Client: The target is UPF0235 protein AKJ40_00165 from candidate division MSBL1, possibly just one domain of it. My binder is an antibody Fv.

Target: MLKQEDNGVVVNLKVIPNSQKFEIKDVNPWRKKLRISVSSSPEDGKANQELLDGLETVLGSKVDIVSGVKSREKQIVVRDVPIDEVIEKLGLRDFISDF

Starting binder: VH: EVQLVESGGGLVQPGGSLRLSCAASGFTFSSRYMHWVRQAPGKGLEWVAYIHKGRSSTDYADSVKGRFTISADTSKNTAYLQMNSLRAEDTAVYYCSRMNIGPNGSVVIDYWGQGTLVTVSS VL: DIQMTQSPSSLSASVGDRVTITCRASQAIGDDLAWYQQKPGKAPKLLIYAASTLQSGVPSRFSGSGSGTDFTLTISSLQPEDFATYYCQSNYNGLTFGQGTKVEIK

In silico complex, binder last:
Amino acid sequence: MLKQEDNGVVVNLKVIPNSQKFEIKDVNPWRKKLRISVSSSPEDGKANQELLDGLETVLGSKVDIVSGVKSREKQIVVRDVPIDEVIEKLGLRDFISDF
Amino acid sequence: EVQLVESGGGLVQPGGSLRLSCAASGFTFSSRYMHWVRQAPGKGLEWVAYIHKGRSSTDYADSVKGRFTISADTSKNTAYLQMNSLRAEDTAVYYCSRMNIGPNGSVVIDYWGQGTLVTVSS
Amino acid sequence: DIQMTQSPSSLSASVGDRVTITCRASQAIGDDLAWYQQKPGKAPKLLIYAASTLQSGVPSRFSGSGSGTDFTLTISSLQPEDFATYYCQSNYNGLTFGQGTKVEIK
């Protein structure tokens, strides 16, 4: 779901377009995805741009799509932020904890 | 510290009803998957039901569907299992448990209550 | 649905023995497997998650290995407190427990 790599923290996502707002929703433990809603339609890359803008605002760092550009299931990378800080800034401590 | 305390077990006749409670402390349980897992005397562990209150998500094992209802009261940080139309095969220790999810997506039951015994017998 | 099959269902061993318990998944589950220990009259306790990662506070004589469909829990030198029942549990597409392996004193 989240993994520290050499080039940043890789995050597996499910994007829910056509929602009321950009929002980090929760985790799906069965599919191992972070769920994020966006208000944009999936057409013309609008959902992707809203996703990246929202994540970069929350994380304070560069975010790129690594795979799934045309899919609701995406992999993104967060640059220059440690994994524990990514978890905290995304508000995931209610769902994810250290073992 | 995380604590889970089950209550409501006892002796009941076949066809009867019981309601189990799981009082949680040390975390906000509405943002987590909470489970009931049971163990018949001398047998293995069997998952019964889960609830994620924040996602309004529940599910049940086939053996209890239509007879058991899982619910939660977030103001009391408490989960419930309403058990109706009880059968002898429902006799078990019922554990309340918390599912934890690691950053990589690993899923475990990291905290278990001590269990409450339900005996269904004439 | 994933089915988890443990072997053996029970075994007898002496203190100091090396004990090996296996768990087989009905389909590939990667490393989405946990091991639990349960002593009589007690709730289960997490030992190992992600197939091979020891939970905090678990003695190093416990180890886990495997991926895909075949998994192993090993106790390198059995201690008196290790006589218990052990369960594997899949977490790939839901919670499914193996039927358990009872480890008894010889």
């Amino acid at each position: 779901m989240l993994k520290q790599e050499d080039n940043g923290v890789v995050v597996n996502l499910k994007v829910i377009p056509n929602s009321q707002k950009f929002e980090i929703k929760d985790v799906n433990p069965w599919r191992k995805k972070l769920r994020i809603s966006v208000s944009s339609s999936p057409e013309d890359g609008k959902a992707n741009q809203e996703l990246l803008d929202g994540l970069e605002t929350v994380l304070g760092s560069k975010v790129d799509i690594v795979s799934g550009v045309k899919s609701r299931e995406k992999q993104i990378v967060v640059r220059d932020v440690p994994i524990d800080e990514v978890i905290e800034k995304l508000g995931l401590r209610d769902f994810i904890s250290d073992f | 510290e995380v604590q889970l305390v089950e209550s409501g077990g006892g002796l009941v006749q076949p066809g009867g009803s019981l309601r189990l409670s799981c009082a949680a402390s040390g975390f906000t349980f509405s943002s987590r998957y909470m489970h009931w897992v049971r163990q018949a005397p001398g047998k293995g562990l069997e998952w019964v039901a889960y609830i994620h209150k924040g996602r309004s998500s529940t599910d049940y094992a086939d053996s209890v569907k239509g007879r058991f209802t899982i619910s939660a009261d977030t103001s009391k940080n408490t989960a419930y299992l309403q058990m109706n139309s009880l059968r002898a095969e429902d006799t078990a220790v019922y554990y309340c448990s918390r599912m934890n999810i690691g950053p990589n997506g690993s899923v475990v039951i990291d905290y278990w209550g001590q269990g409450t015994l339900v005996t269904v017998s004439s | 649905d994933i089915q988890m099959t443990q072997s053996p269902s029970s075994l007898s061993a002496s203190v100091g023995d090396r004990v090996t318990i296996t768990c087989r998944a009905s389909q590939a589950i990667g490393d989405d497997l946990a091991w639990y220990q349960q002593k009589p009259g007690k709730a289960p306790k997490l030992l190992i998650y992600a197939a091979s990662t020891l939970q905090s506070g678990v003695p190093s004589r416990f180890s886990g290995s495997g991926s895909g469909t075949d998994f192993t829990l090993t106790i390198s030198s059995l201690q008196p407190e290790d006589f218990a029942t052990y369960y594997c549990q899949s977490n790939y597409n839901g919670l499914t427990f193996g039927q358990g392996t009872k480890v008894e004193i010889k």

Where is the site?

Consultant: It spans the target's N-terminus, the loop carrying Pro29 and Trp30, and the tail ending at Phe99. Numbering is sequential along each chain; binder residues are marked heavy or light, and the rest are the target's. Structures and binding effects are model predictions, so experiments might disagree.

Client: So if I introduce aspartate in place of heavy Gly102 and asparagine in place of light Tyr49, does predicted binding go down?

Consultant: Yes, it drops sharply. The glycine grazes the target's tail and the tyrosine packs on Phe99; the mutant has no reliable pose to explain the loss.

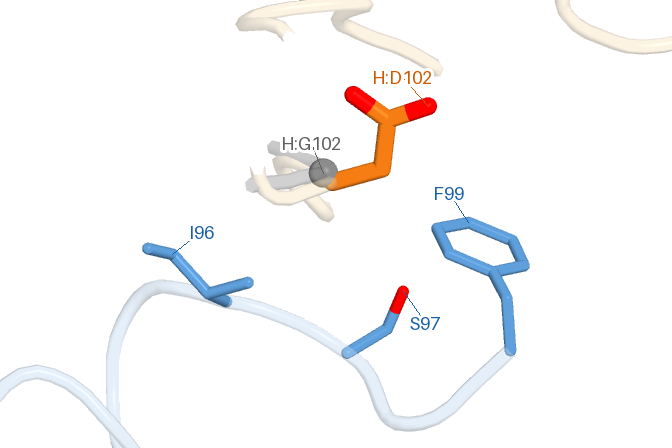
Aspartate in place of heavy Gly102 near Ile96, Ser97 and Phe99, with the old side chain gray, the new orange and the target blue. These views use one predicted model apiece and draw its polar contacts as dashes; the description keeps to bonds found in a majority of the models.

Client: With arginine in place of heavy Ser31 and glutamine in place of light Asn91, is predicted binding worse than the incumbent's?

Consultant: Yes, worse. Arginine turns packing on Asp94 into a salt bridge, and light 91 stays marginal, so the contacts don't explain it.

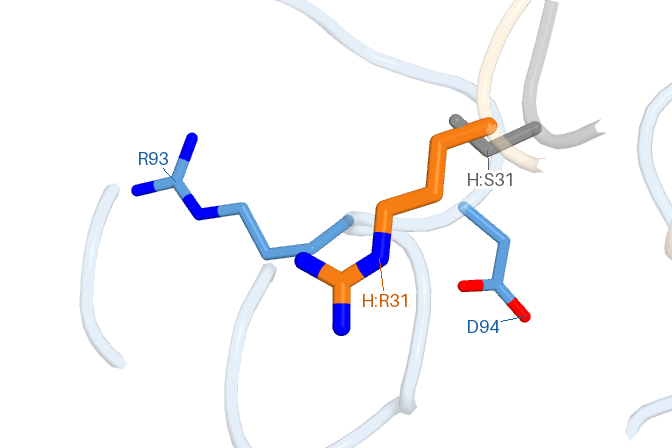
Arginine in place of heavy Ser31 near Arg93 and Asp94, the old binder overlaid on the new pose.

Client: Is asparagine in place of heavy Gly105 a predicted gain-of-affinity mutation?

Consultant: No, it greatly reduces predicted affinity. The glycine backbone hydrogen-bonds to Lys32; with asparagine the pose is uncertain, leaving the cause open.

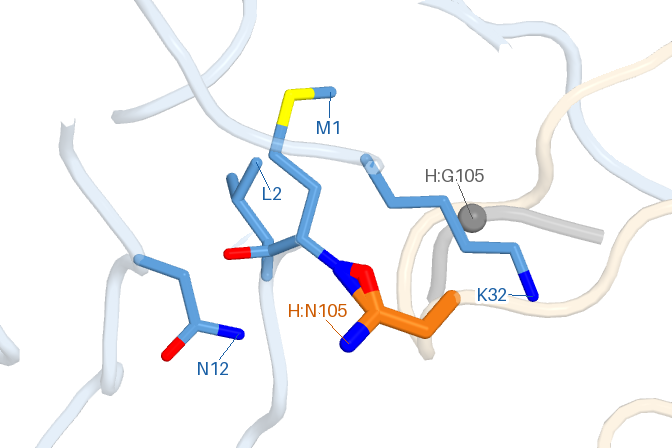
Asparagine in place of heavy Gly105 near Met1 and Lys32.

Client: Comment on whether histidine in place of heavy Arg55, with methionine in place of heavy Asn100, favors binding.

Consultant: Predicted binding hardly moves. Histidine loses the Asp26 salt bridge but bonds to Lys25's backbone and packs on Phe95. Methionine trades a Ser97 hydrogen bond for packing. Gains may offset losses.

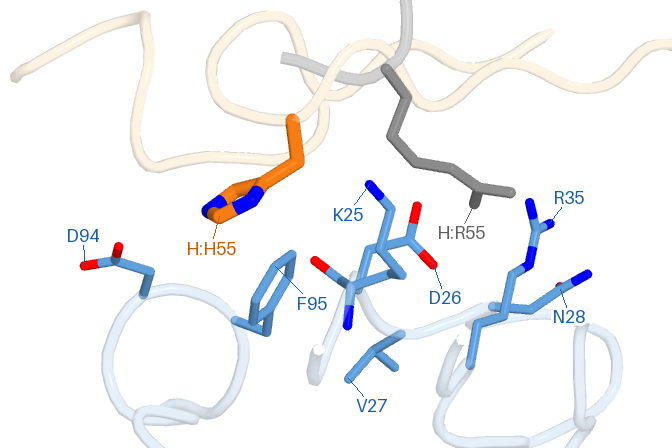
Histidine in place of heavy Arg55 near Lys25, Asp26 and Phe95.

Client: Is binding diminished with lysine in place of heavy Arg32 and histidine in place of heavy Pro103?

Consultant: Yes, predicted binding is diminished. Lysine gains a hydrogen bond to Ser97, while histidine swaps proline's Ile96 packing for Ile83. Neither clearly accounts for the decline.

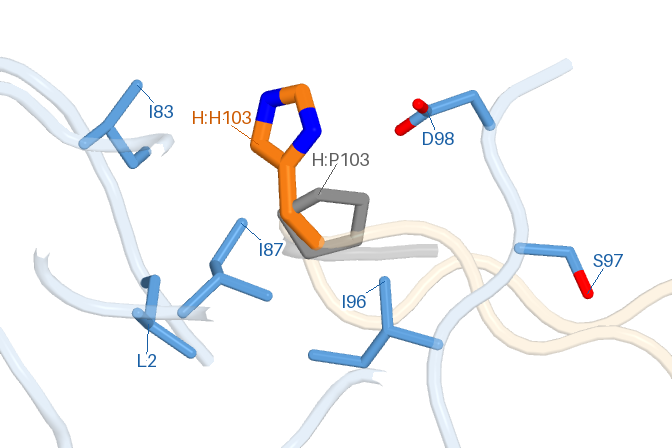
Histidine in place of heavy Pro103 near Ile83, Ile87 and Ile96.

Client: Does it bind better with glutamine in place of heavy Ser106 and phenylalanine in place of light Tyr49?

Consultant: No, predicted binding is worse. Both original residues pack on Phe99, which may be disturbed, but the new arrangement is too uncertain to tell.

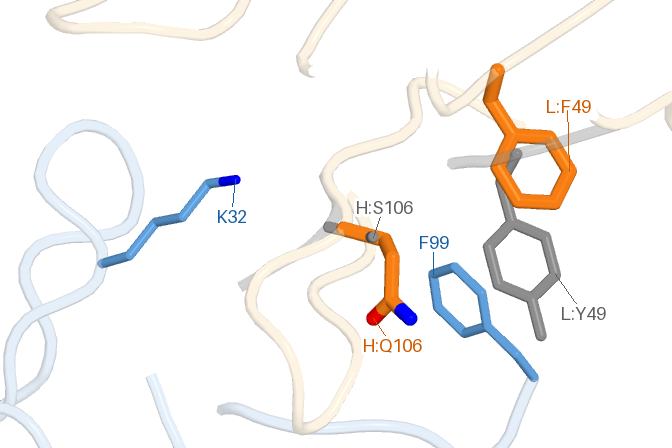
Glutamine in place of heavy Ser106 and phenylalanine in place of light Tyr49, near Lys32 and Phe99.

Client: If I introduce phenylalanine in place of heavy Tyr33 and arginine in place of heavy Pro103, does binding go down?

Consultant: No, predicted binding goes up, making this the incumbent. Phenylalanine keeps Pro29 and adds Phe95. Arginine keeps proline's Ile87 packing and forms salt bridges with Asp84 and Asp98, though near positive Arg93. Greasy packing and charge pairing could both contribute.

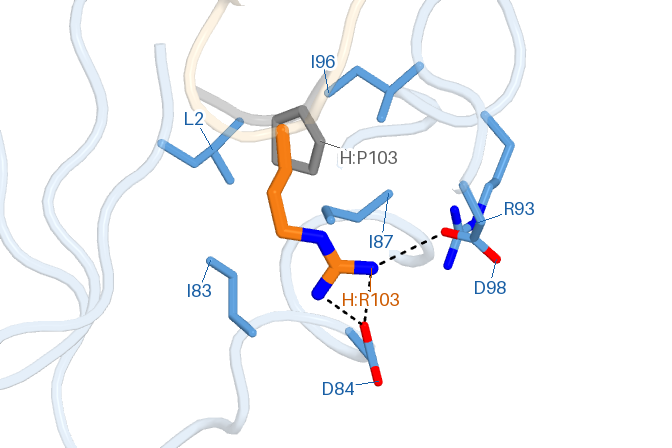
Arginine in place of heavy Pro103 near Asp84, Ile87 and Asp98.

Client: With proline in place of heavy Gly102 and threonine in place of heavy Val108, is it a worse binder than the incumbent?

Consultant: Yes, far worse in the predictions. Proline, like glycine, only brushes the tail. The more polar threonine loses valine's Phe99 packing, as does heavy Asn100, which may loosen the hold there.

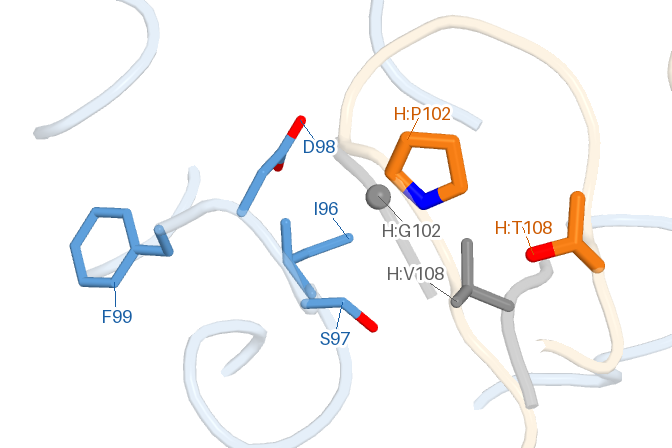
Proline in place of heavy Gly102 and threonine in place of heavy Val108, near Ile96 and Phe99.

Client: Do tyrosine in place of heavy Val107 and tryptophan in place of heavy Val108 gain affinity?

Consultant: No, they reduce predicted affinity. Tyrosine turns a faint touch into packing on Pro29 and Trp30, but tryptophan loses Phe99 and heavy Ile101 loses Pro29. The losses may outweigh the gain.

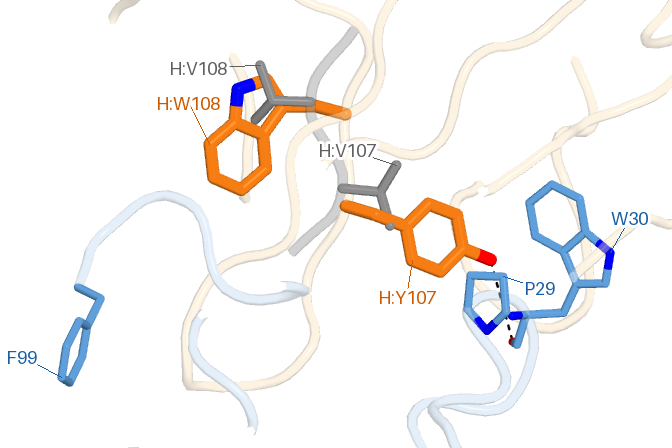
Tyrosine in place of heavy Val107 and tryptophan in place of heavy Val108, near Pro29, Trp30 and Phe99.

Client: Does alanine in place of light Gly94 favor or disfavor binding?

Consultant: It is predicted to do neither. Both residues merely skim Trp30, so a methyl group probably matters little.

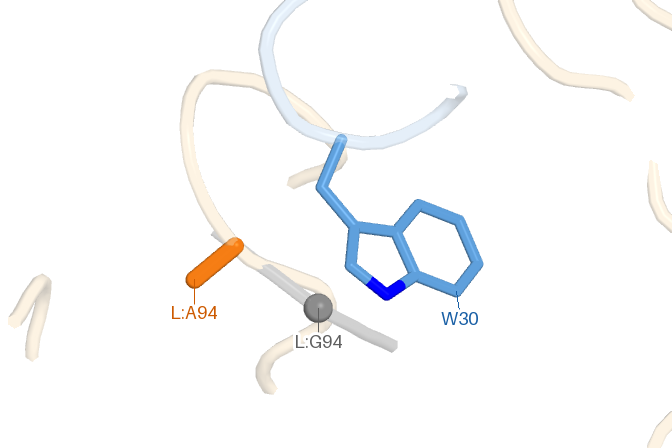
Alanine in place of light Gly94 near Trp30.

Client: Is binding diminished with asparagine in place of heavy Tyr50?

Consultant: No, predicted binding is essentially undiminished. The ring's packing on Pro29 and Trp30 largely disappears, but heavy Val107 picks up Pro29, perhaps compensating.

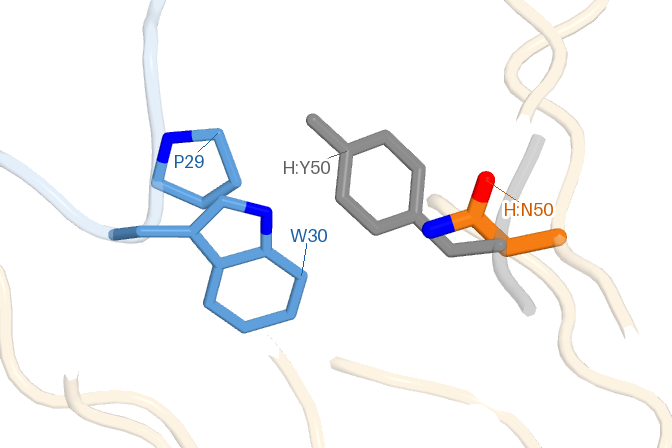
Asparagine in place of heavy Tyr50 near Pro29 and Trp30.

Client: Does it bind better with tryptophan in place of heavy His52?

Consultant: No, predicted binding is much worse. Histidine bonds to Asp94's backbone and packs on Asp94 and Phe95. The larger ring may not fit, though no trustworthy pose confirms that.

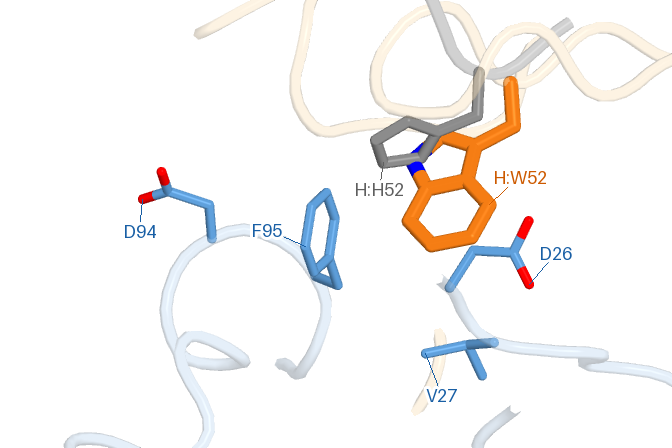
Tryptophan in place of heavy His52 near Asp94 and Phe95.

Client: If I introduce tyrosine in place of heavy Arg55 and leucine in place of heavy Asn104, does binding go down?

Consultant: Yes, predicted binding drops. Arginine's salt bridge, now with Asp94, becomes a hydrogen bond, and its bonds to the Lys25 and Gly91 backbones vanish. Leucine packs on Lys3 but loses the backbone bond to Met1. Either loss could matter.

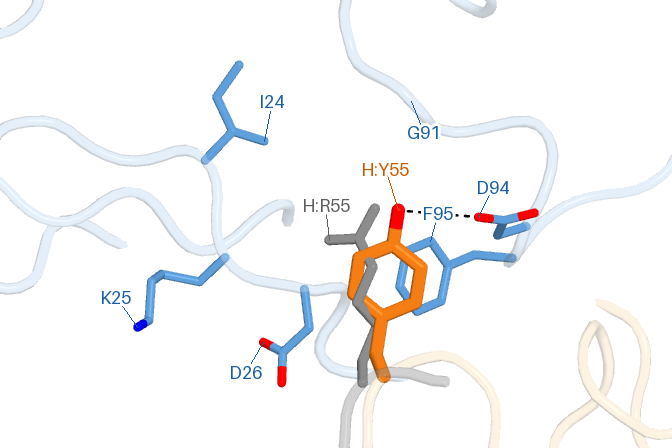
Tyrosine in place of heavy Arg55 near Lys25, Gly91 and Asp94.

Client: With methionine in place of heavy Gly105 and serine in place of light Leu95, is it worse than the incumbent?

Consultant: Yes, it is predicted to bind worse. Methionine adds packing on Met1 and serine still meets Trp30, but heavy Arg103 and heavy Asn104 lose backbone bonds to the target's N-terminus, a possible cost.

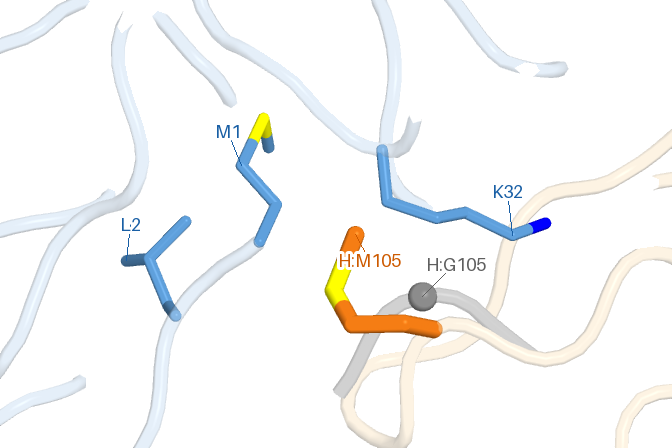
Methionine in place of heavy Gly105 near Met1, Leu2 and Lys32.

Client: Do tyrosine in place of heavy Gly105 and leucine in place of light Gly94 gain affinity?

Consultant: No, predicted affinity falls steeply. The glycines sit lightly against Met1, Lys32 and Trp30. Crowding is conceivable, but the mutant cannot be placed with confidence.

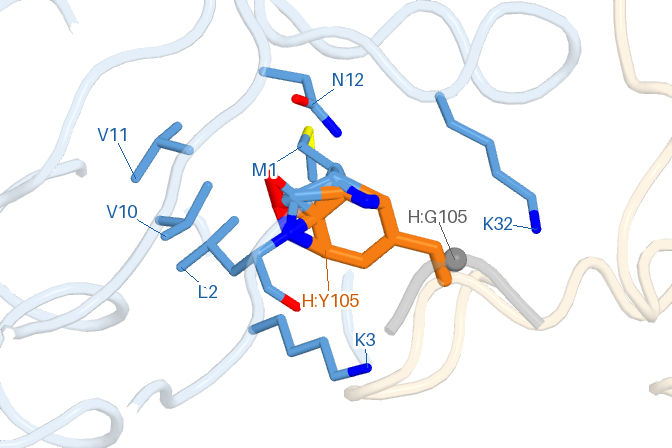
Tyrosine in place of heavy Gly105 near Met1 and Lys32.

Client: Comment on whether leucine in place of heavy Gly102, with aspartate in place of heavy Gly105, favors binding.

Consultant: The pair favors predicted binding and becomes the incumbent. Both glancing contacts firm up: leucine packs on Asp98, while aspartate bonds to Met1's backbone and packs on Met1 and Lys32. Its negative charge may suit the nearby lysine, although neither mutation can take sole credit.

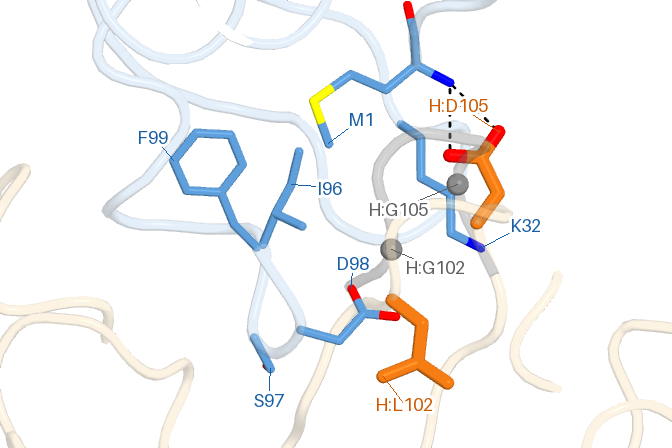
Leucine in place of heavy Gly102 and aspartate in place of heavy Gly105, near Met1, Lys32 and Asp98.

Client: Is binding diminished with methionine in place of light Leu95?

Consultant: No, predicted binding is enhanced, and this becomes the incumbent. Both residues pack on Trp30, but now heavy Trp47 does too, and light Tyr92 bonds to Arg31. Flexible methionine may let that target loop settle more snugly.

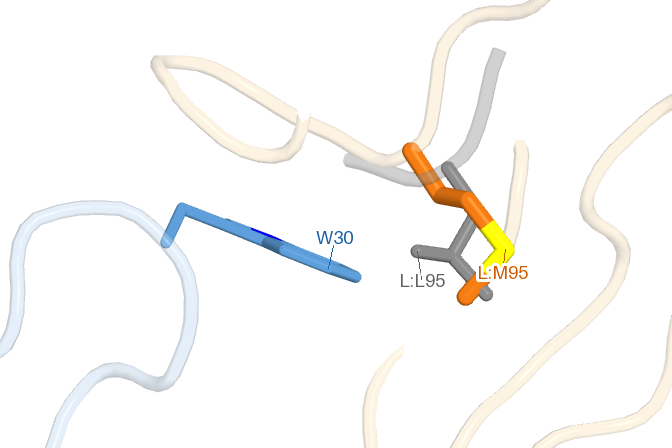
Methionine in place of light Leu95 near Trp30.

Client: Does it bind better with histidine in place of heavy Phe33 and valine in place of heavy Ile101?

Consultant: No, predicted binding is far worse. Phenylalanine covers Pro29 and Phe95; isoleucine packs on Lys32, its backbone bonding to Ser97. A more polar ring and shorter side chain may weaken that packing, but the pose is unresolved.

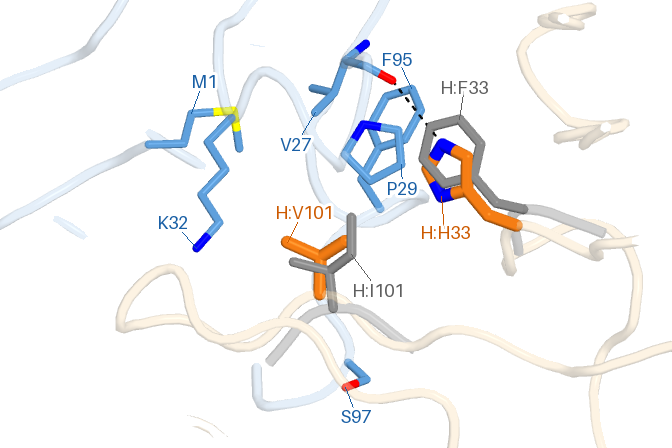
Histidine in place of heavy Phe33 and valine in place of heavy Ile101, near Pro29, Lys32 and Phe95.

Client: Which design comes out best?

Consultant: The one carrying heavy Phe33, Leu102, Arg103 and Asp105, plus light Met95. It is predicted to bind far better than the start, with a confidently modelled interface.

Final binder: VH: EVQLVESGGGLVQPGGSLRLSCAASGFTFSSRFMHWVRQAPGKGLEWVAYIHKGRSSTDYADSVKGRFTISADTSKNTAYLQMNSLRAEDTAVYYCSRMNILRNDSVVIDYWGQGTLVTVSS VL: DIQMTQSPSSLSASVGDRVTITCRASQAIGDDLAWYQQKPGKAPKLLIYAASTLQSGVPSRFSGSGSGTDFTLTISSLQPEDFATYYCQSNYNGMTFGQGTKVEIK

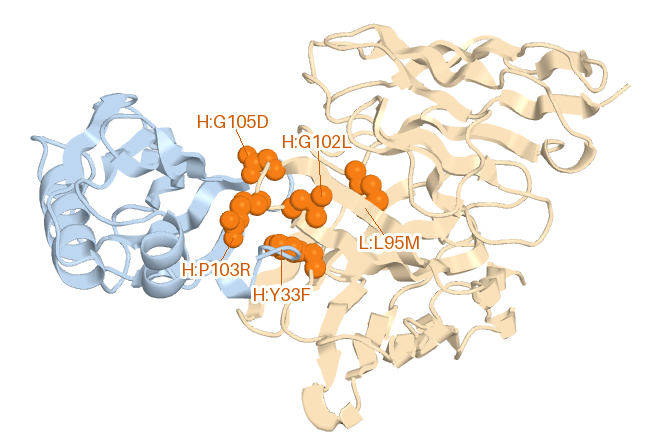
The whole final complex, target pale blue and binder pale orange, with side chains that differ from the start as orange spheres.

Client: What does this target want from a binder?

Consultant: The predictions favor hydrophobic cover for Pro29, Trp30 and Phe95, with phenylalanine at heavy 33 and methionine at light 95. They favor polar partners for Asp94: compact histidine at heavy 52 and arginine at heavy 55. Along the tail, heavy Ile101 holds Ser97 through its backbone, leucine at heavy 102 packs on Asp98, and positive arginine at heavy 103 reaches Asp84. Aspartate at heavy 105 suits Met1 and Lys32. The heavy-chain gains come in pairs, so individual shares remain uncertain.

Asparagine at heavy 50 and alanine at light 94 appear tolerated. The predictions argue against tryptophan at heavy 52 and asparagine at heavy 105. Less certainly, since these come with other mutations, avoid aspartate or proline at heavy 102, large side chains at heavy 105, and replacing heavy Val108 or light Tyr49.